The target was putative 2'-deoxynucleoside 5'-phosphate N-hydrolase 1.

Target sequence: MKIYFAGSIRGGREDKELYFKLIESLAEHGQVLTEHIGNSNLGEFGEQHDDKVIYDRDMAWVKEANVIIAEVSTPSLGVGYEIGQAEMMGKKILCLYRNGQNKKLSAMISGNKNIKIVKYDCLNDAITIIDHFFKNIS

Starting minibinder sequence: MIEFNIKSPRLRRKLRKILRRAERGGFSERRLQRIADKFERWLEERGENLSDEELLDLFLDVFWEVWVYGR

Predicted complex (target, then binder):
């Protein structure tokens, strides 16, 4: 099971710390694509990549993944684009939205009946949602 | 073991915990060391007057910048 995690880097400290815990939890269900296996043609870890390299790499990961887990509490054009591409590729998609946001989730996500969207209050809720999601697809 | 040139033992423990979580999530030790090295370089450039909260924010920014742009 290969898992792509999508999350916004525009969020505050709380979001960034949460992402580490979510990724750790996802690793119990499969391989989280954090590094390419057999990364022979992409550059090594570096200071900066051009936009084309980043786009090609991330789309290749979305294509490689069986499952997309997106944390959508903080709006991100990049995350939204990846969800759209993953849907068109027929991937299994779970979107996690933390309750208590003052920004409304985009209708392009909340109104999309082809993806699973689940709201949560805390980390333990999110972990439970993830575990349930993986039970239903195995 | 990744070490940090940071005075606060509490912050050092927190950063090590974050790195352990990332490793359990699939980040290689080599990538984690490069993130730590970049963080140390940014500390040297920024000087000595950052609070623990500012240091944590800087570390998280470095980590996720590397995740998006340098991975």

Every structure and effect here was computed rather than measured, with outcomes drawn from comparisons of predicted interfaces.

The first design carried p.Arg21Ile, and its predicted interface was likely better than that of the starting binder. In the binder's first helix, Arg21 had rested against target Lys21 and formed a salt bridge with target Glu24. Isoleucine gave up the charge pair but touched both residues and also reached target Phe20, while binder Arg34 lost contact with target Phe45. Covering the Phe20 ring with a nonpolar side chain was probably worth more than the salt bridge. This design became the reference, the best so far and the basis for further changes.

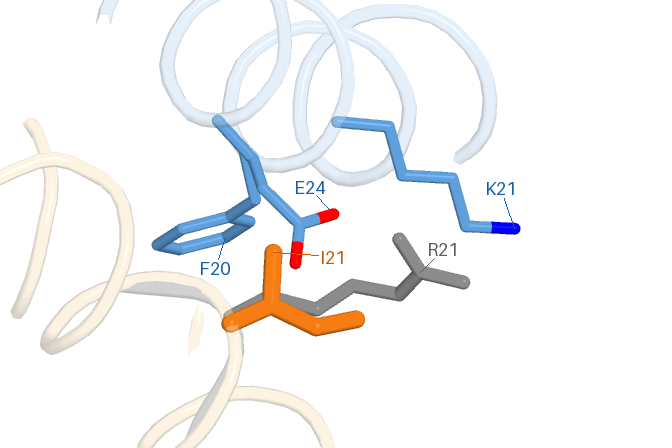
The p.Arg21Ile change beside target Phe20, Lys21 and Glu24, with the old side chain gray, the new one orange and target residues blue. Each close-up shows one of several predicted models, with close polar atoms joined by dashes; the text counts only contacts that most of the models share.

The variant with p.Ile21Arg and p.Tyr69Leu was predicted to bind far less tightly than the reference. Restoring arginine recovered the salt bridge to target Glu24 but surrendered Phe20. In the binder's tail, Leu69 left target Ile9 for Ile54, and its backbone hydrogen-bonded to target Arg57. Undoing the earlier gain presumably explained part of the drop, and leaving Ile9 may have added to it. Neither change was kept.

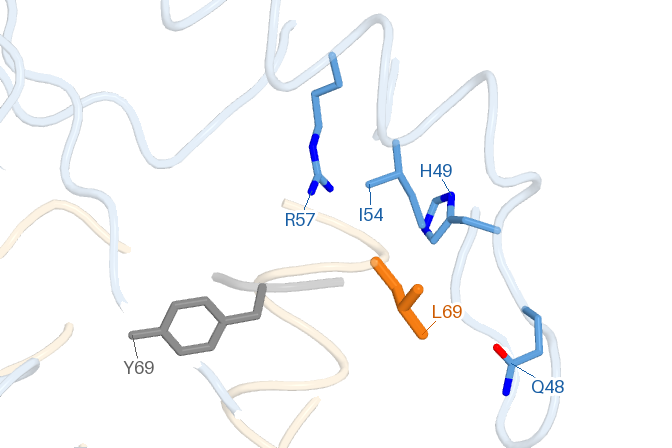
The p.Tyr69Leu change near target Ile54 and Arg57, with the old binder laid onto the new pose.

For p.Trp42Met, p.Glu53Trp and p.Trp64Tyr together, the computed verdict was a severely impaired binder. Trp42, in the second helix, had made no steady target contact. In the third helix, Glu53 had paired with target Arg13, while Trp64 had spanned target Ile9, Lys16, Tyr19, Phe20 and Ile23 and hydrogen-bonded to the Lys16 backbone. A smaller ring might have covered that patch poorly, but the variant could not be placed reliably, so the cause remained open. The reference stood.

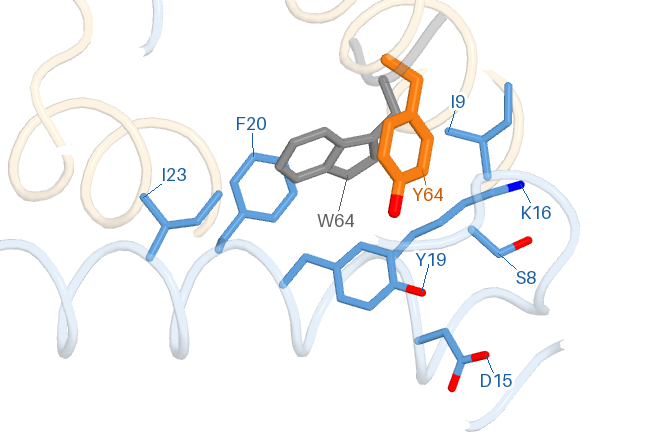
The p.Trp64Tyr change among target Ile9, Lys16, Tyr19, Phe20 and Ile23, with the variant laid onto the earlier pose.

With p.Trp67Tyr, p.Tyr69Leu and p.Gly70Gln, the modelled interface was likely better than the reference's. The binder shifted its pose. At the end of the third helix, Trp67 had only grazed the target, whereas Tyr67 lay against target Thr34 and Trp61 and hydrogen-bonded to the backbones of Phe5 and Leu33. Leu69 this time settled among target Gly7, Ser8, Ile9 and Tyr19.

Gln70 replaced a glycine that had hardly made contact. Its backbone hydrogen-bonded to target Gly7, Ile9 and Ser76, its side chain did so to Asp58 and Glu82, and it nestled against Gly78 and Val79. The tail appeared to have become an anchor, although no single change could take the credit. All three were carried forward.

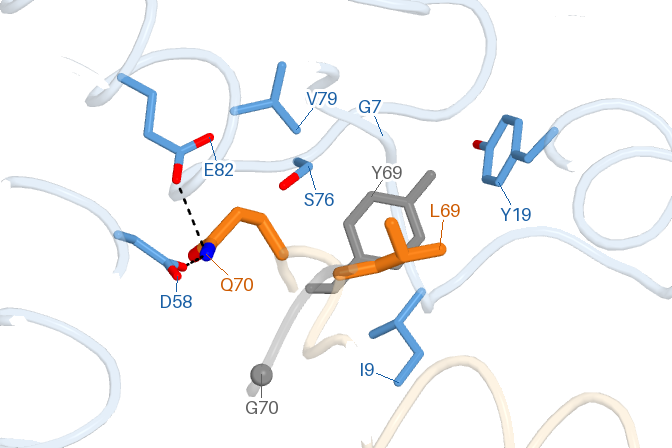
The p.Gly70Gln and p.Tyr69Leu changes near target Gly7, Ile9, Tyr19, Asp58 and Glu82, with the old binder laid onto the new pose.

The design combining p.Glu53Met and p.Leu60Met was expected to hold the target much less tightly than the reference. Both third-helix residues had touched target Arg13, and Leu60 had also met Lys16, Glu17 and Phe20. Flexible methionine may have fitted less snugly than branched leucine, and removing an acid near Arg13 may have hurt, but no dependable pose emerged to show either effect. Both changes were dropped.

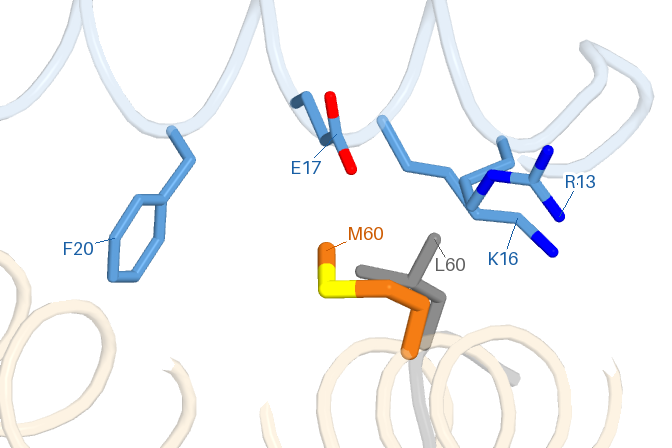
The p.Leu60Met change beside target Arg13, Lys16, Glu17 and Phe20.

Next came p.Ile21Arg, p.Ala22Met and p.Leu60Trp, and the prediction was a greatly weakened binder. All three original residues had converged on target Phe20, and every replacement was larger. Crowding around that ring was a plausible cause, though the variant's placement was too uncertain to confirm it. The reference was unchanged.

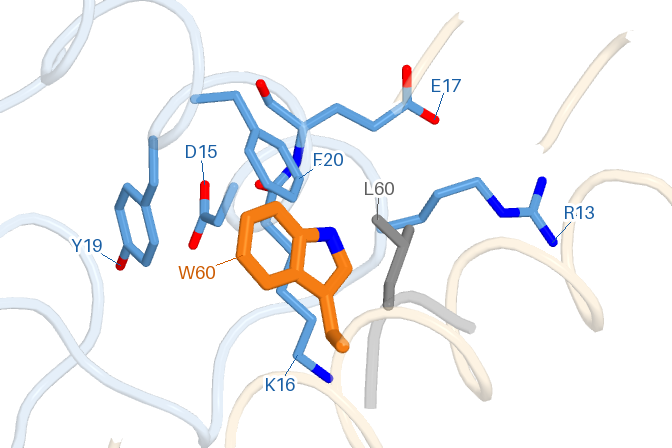
The p.Leu60Trp change near target Arg13, Lys16, Glu17 and Phe20, with the variant laid onto the earlier pose.

The predicted interface for p.Arg31Lys with p.Val68Ser likely surpassed that of the reference. In the second helix, Lys31 kept arginine's contact with target Glu35 and added a hydrogen bond to the backbone of target Thr34. In the tail, Ser68 exchanged valine's packing against target Ile54 and Arg57 for a hydrogen bond to Arg57, suggesting that a small hydroxyl suited this charged spot. Elsewhere, binder Trp64 gained contact with target Ile9, and binder Tyr67 leaned on target Phe5 but lost its bond to Leu33. Both changes entered the reference, their separate contributions unknown.

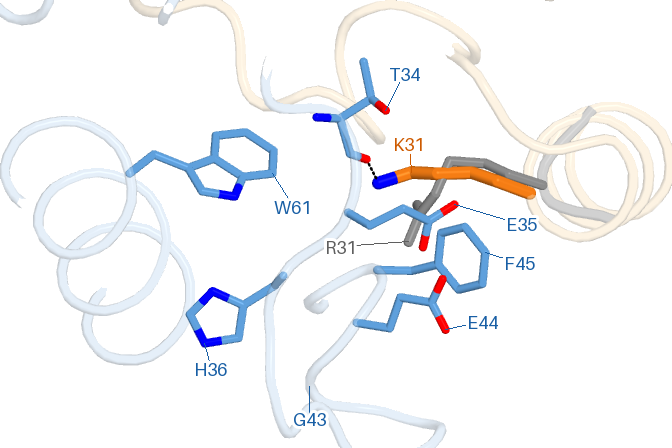
The p.Arg31Lys change beside target Thr34, Glu35 and His36.

Taken together, p.Ile21Val and p.Gly26Asp were predicted to loosen binding greatly. Valine, one carbon shorter than isoleucine, may have fallen short of target Phe20, Lys21 and Glu24. Gly26, in the loop after the binder's first helix, had made a backbone hydrogen bond to target Thr34, perhaps using a conformation easier for glycine than for aspartate. Without a trustworthy pose, both ideas stayed conjectural. The design was set aside.

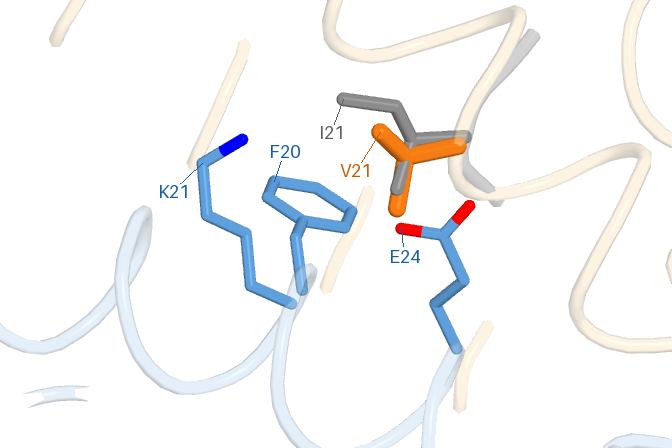
The p.Ile21Val change beside target Phe20, Lys21 and Glu24.

For p.Ile21Lys, p.Ala36Val and p.Tyr67Trp, the modelled verdict was a much poorer binder. Binder Lys21 touched only target Lys21, a like charge, and no longer reached Phe20 or Glu24. Trp67 lay against target Thr34 and Trp61 but lost tyrosine's packing and hydrogen bond with target Phe5. Position 36, in the second helix, had no steady target contact before or after. The losses at 21 and 67 seemed the likelier causes, and none of the changes was retained.

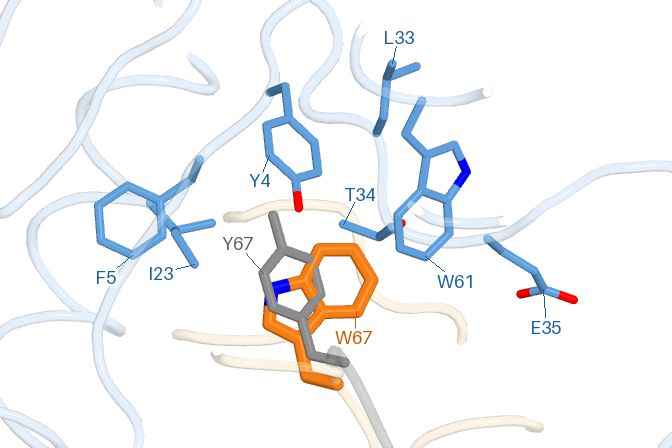
The p.Tyr67Trp change among target Phe5, Leu33, Thr34 and Trp61.

With p.Gln70Leu alone, the computed interface was likely far worse than the reference's. Leu70 made no lasting target contact, so even the backbone bonds to target Gly7, Ile9 and Ser76 disappeared. The pose shifted, binder Leu69 lost target Phe5, Gly7 and Ser8, and a new salt bridge from binder Arg71 to target Glu82 did not compensate. Leucine's side chain could offer no hydrogen bonds to target Asp58 and Glu82, which probably dislodged the tail. Gln70 stayed.

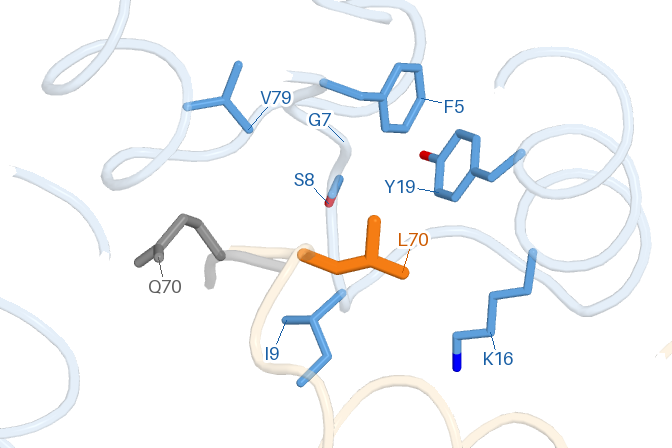
The p.Gln70Leu change near target Phe5, Gly7, Ser8, Ile9 and Val79.

The variant bearing p.Leu69Glu and p.Gln70Met was expected to bind far more weakly than the reference. It had no reliable pose, leaving only the old contacts as clues. Glutamate would have brought a charge to the largely nonpolar site around target Phe5, Ile9 and Tyr19, while methionine lacked the amide that had bonded to target Asp58 and Glu82. Both changes were discarded.

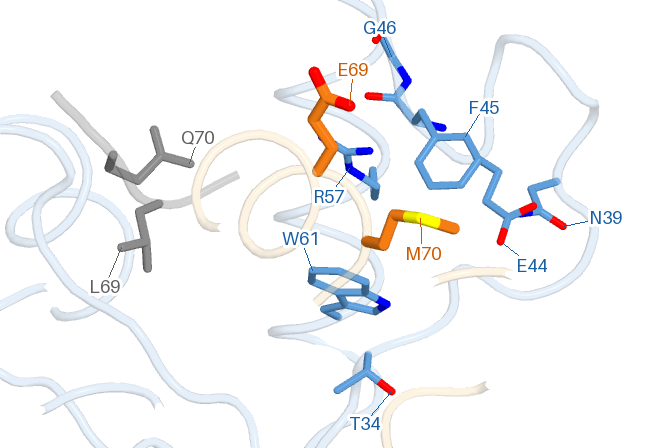
The p.Gln70Met and p.Leu69Glu changes, with the variant laid onto the earlier pose and target Thr34, Glu44, Phe45, Arg57 and Trp61 drawn.

The design with p.Ile21Met, p.Phe63Ile and p.Gln70Leu came out in the prediction as a heavily impaired binder. Ile21 and the third helix's Phe63 had both pressed against target Phe20, but no clear placement revealed what their replacements did. Since p.Gln70Leu had caused a large drop by itself, this result said little about the other two changes. The reference held.

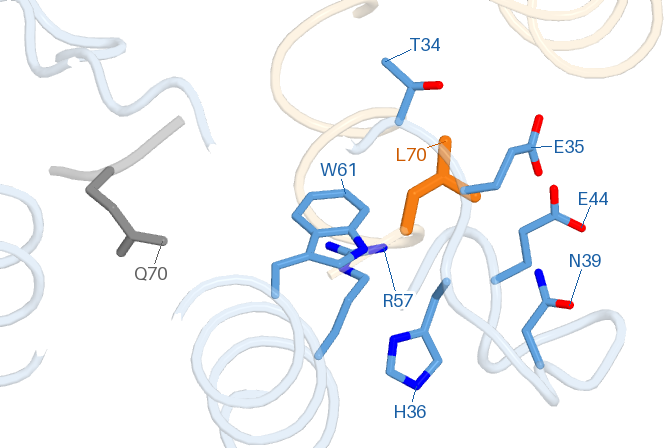
The p.Gln70Leu change, with the variant laid onto the earlier pose and target Thr34, Glu35, His36, Arg57 and Trp61 drawn.

The modelled interface for p.Glu65Asn, p.Val66Asp and p.Leu69Gln likely fell far below that of the reference. Positions 65 and 66, in the third helix, had only brushed the target; Asn65 still did, and Asp66 made no steady contact. Gln69 abandoned leucine's site at target Phe5, Gly7, Ser8, Ile9 and Tyr19 for Ile54. The pose moved, and binder Tyr67 lost its hydrogen bond to target Phe5. A polar residue at 69 may have unseated the tail, though that change was not isolated. Nothing was carried forward.

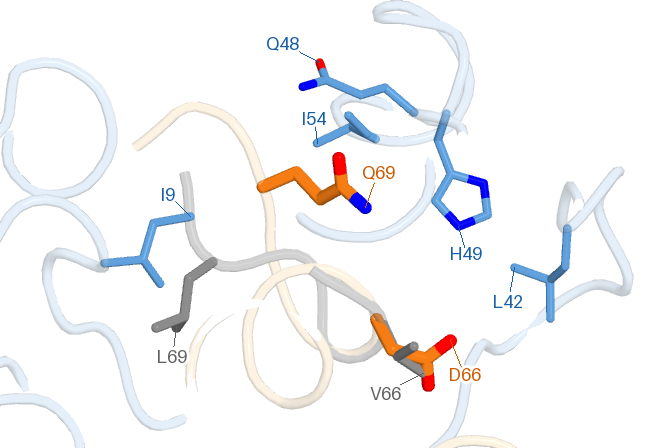
The p.Leu69Gln and p.Val66Asp changes near target Ile9, Gln48 and Ile54, with the old binder laid onto the new pose.

Together, p.Arg34Phe and p.Asp61Leu were predicted to give tighter binding than the reference. In the second helix, Arg34 had formed a salt bridge with target Glu44 and touched Phe45, whereas Phe34 simply rested against Glu44. In the third helix, Leu61 traded aspartate's salt bridge to target Lys16 for contact with target Ile9. Exposed charge pairs often contribute little because water competes for them, so nonpolar packing may have been worth more at one or both sites. The pair joined the reference.

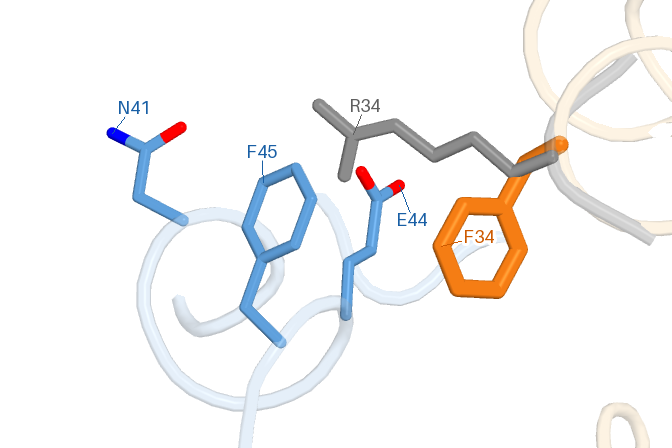
The p.Arg34Phe change beside target Asn41, Glu44 and Phe45.

For p.Arg24Val with p.Gln70Lys, the computed verdict was a roughly equivalent binder. Val24, in the first helix, still touched target Glu24 but lost arginine's salt bridge to it. Lys70 preserved the backbone bonds to target Gly7, Ile9 and Ser76 and formed salt bridges with Asp58 and Glu82. The acidic site apparently accepted another long hydrogen-bond donor, although a gain at one position could have masked a loss at the other. The reference was kept.

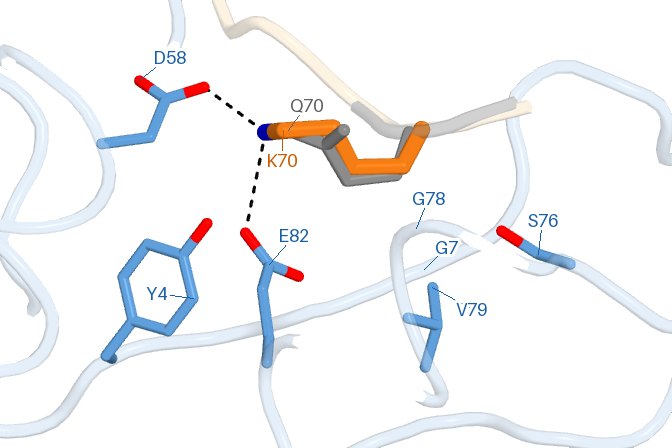
The p.Gln70Lys change among target Gly7, Asp58, Ser76, Gly78 and Glu82.

With p.Phe27Asp, p.Asp57Ile and p.Phe63Tyr, the predicted interface was likely much worse than the reference's. The binder's loop residue Phe27 had covered target Ile23 and Thr34, while in the third helix Asp57 had paired with target Arg13 and Phe63 had met target Phe20. Adding polarity at two packing sites while removing a charge partner could have mismatched all three, but no credible pose was available to separate the effects. These changes were not adopted.

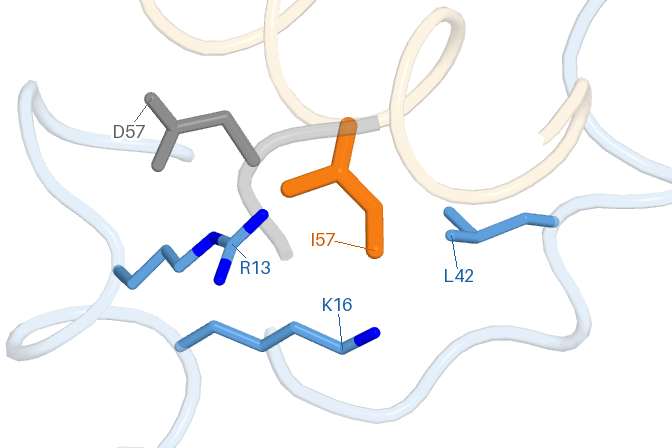
The p.Asp57Ile change near target Arg13, Lys16 and Leu42.

The best design overall carried p.Arg21Ile, p.Arg31Lys, p.Arg34Phe, p.Asp61Leu, p.Trp67Tyr, p.Val68Ser, p.Tyr69Leu and p.Gly70Gln. Its interface was predicted with confidence and ranked far above that of the starting binder.

Final sequence: MIEFNIKSPRLRRKLRKILRIAERGGFSERKLQFIADKFERWLEERGENLSDEELLDLFLLVFWEVYSLQR

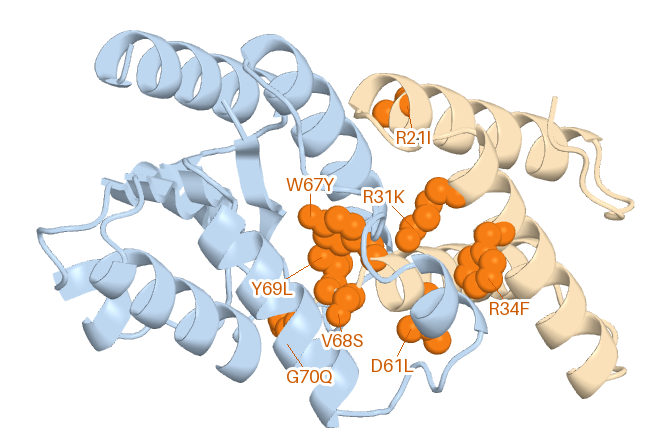
The final complex, with the target pale blue, the binder pale orange and side chains that differ from the start as orange spheres.

The predictions favored a binder anchored in two regions. In and beside its tail, they preferred a long hydrogen-bond donor at 70, glutamine or apparently lysine, facing target Asp58 and Glu82. The best arrangement surrounded it with leucine at 69 against target Phe5, Ile9 and Tyr19, serine at 68 beside target Arg57, and tyrosine at 67 bonded to the target's Phe5 backbone. Along the helices, they favored close nonpolar cover of target Phe20 by binder Ile18, Ile21, Ala22, Leu60, Phe63 and Trp64, although only Ile21 was tested alone. Binder Lys31, Phe34 and Leu61 each arrived in a favorable pair of changes.

The clearest things to avoid were leucine at binder position 70 and arginine at 21. Combined changes also cautioned, less specifically, against polar residues at 69, tryptophan at 67, extra bulk around target Phe20, acids at binder 26 and 27, and nonpolar replacements for the binder's acids beside target Arg13.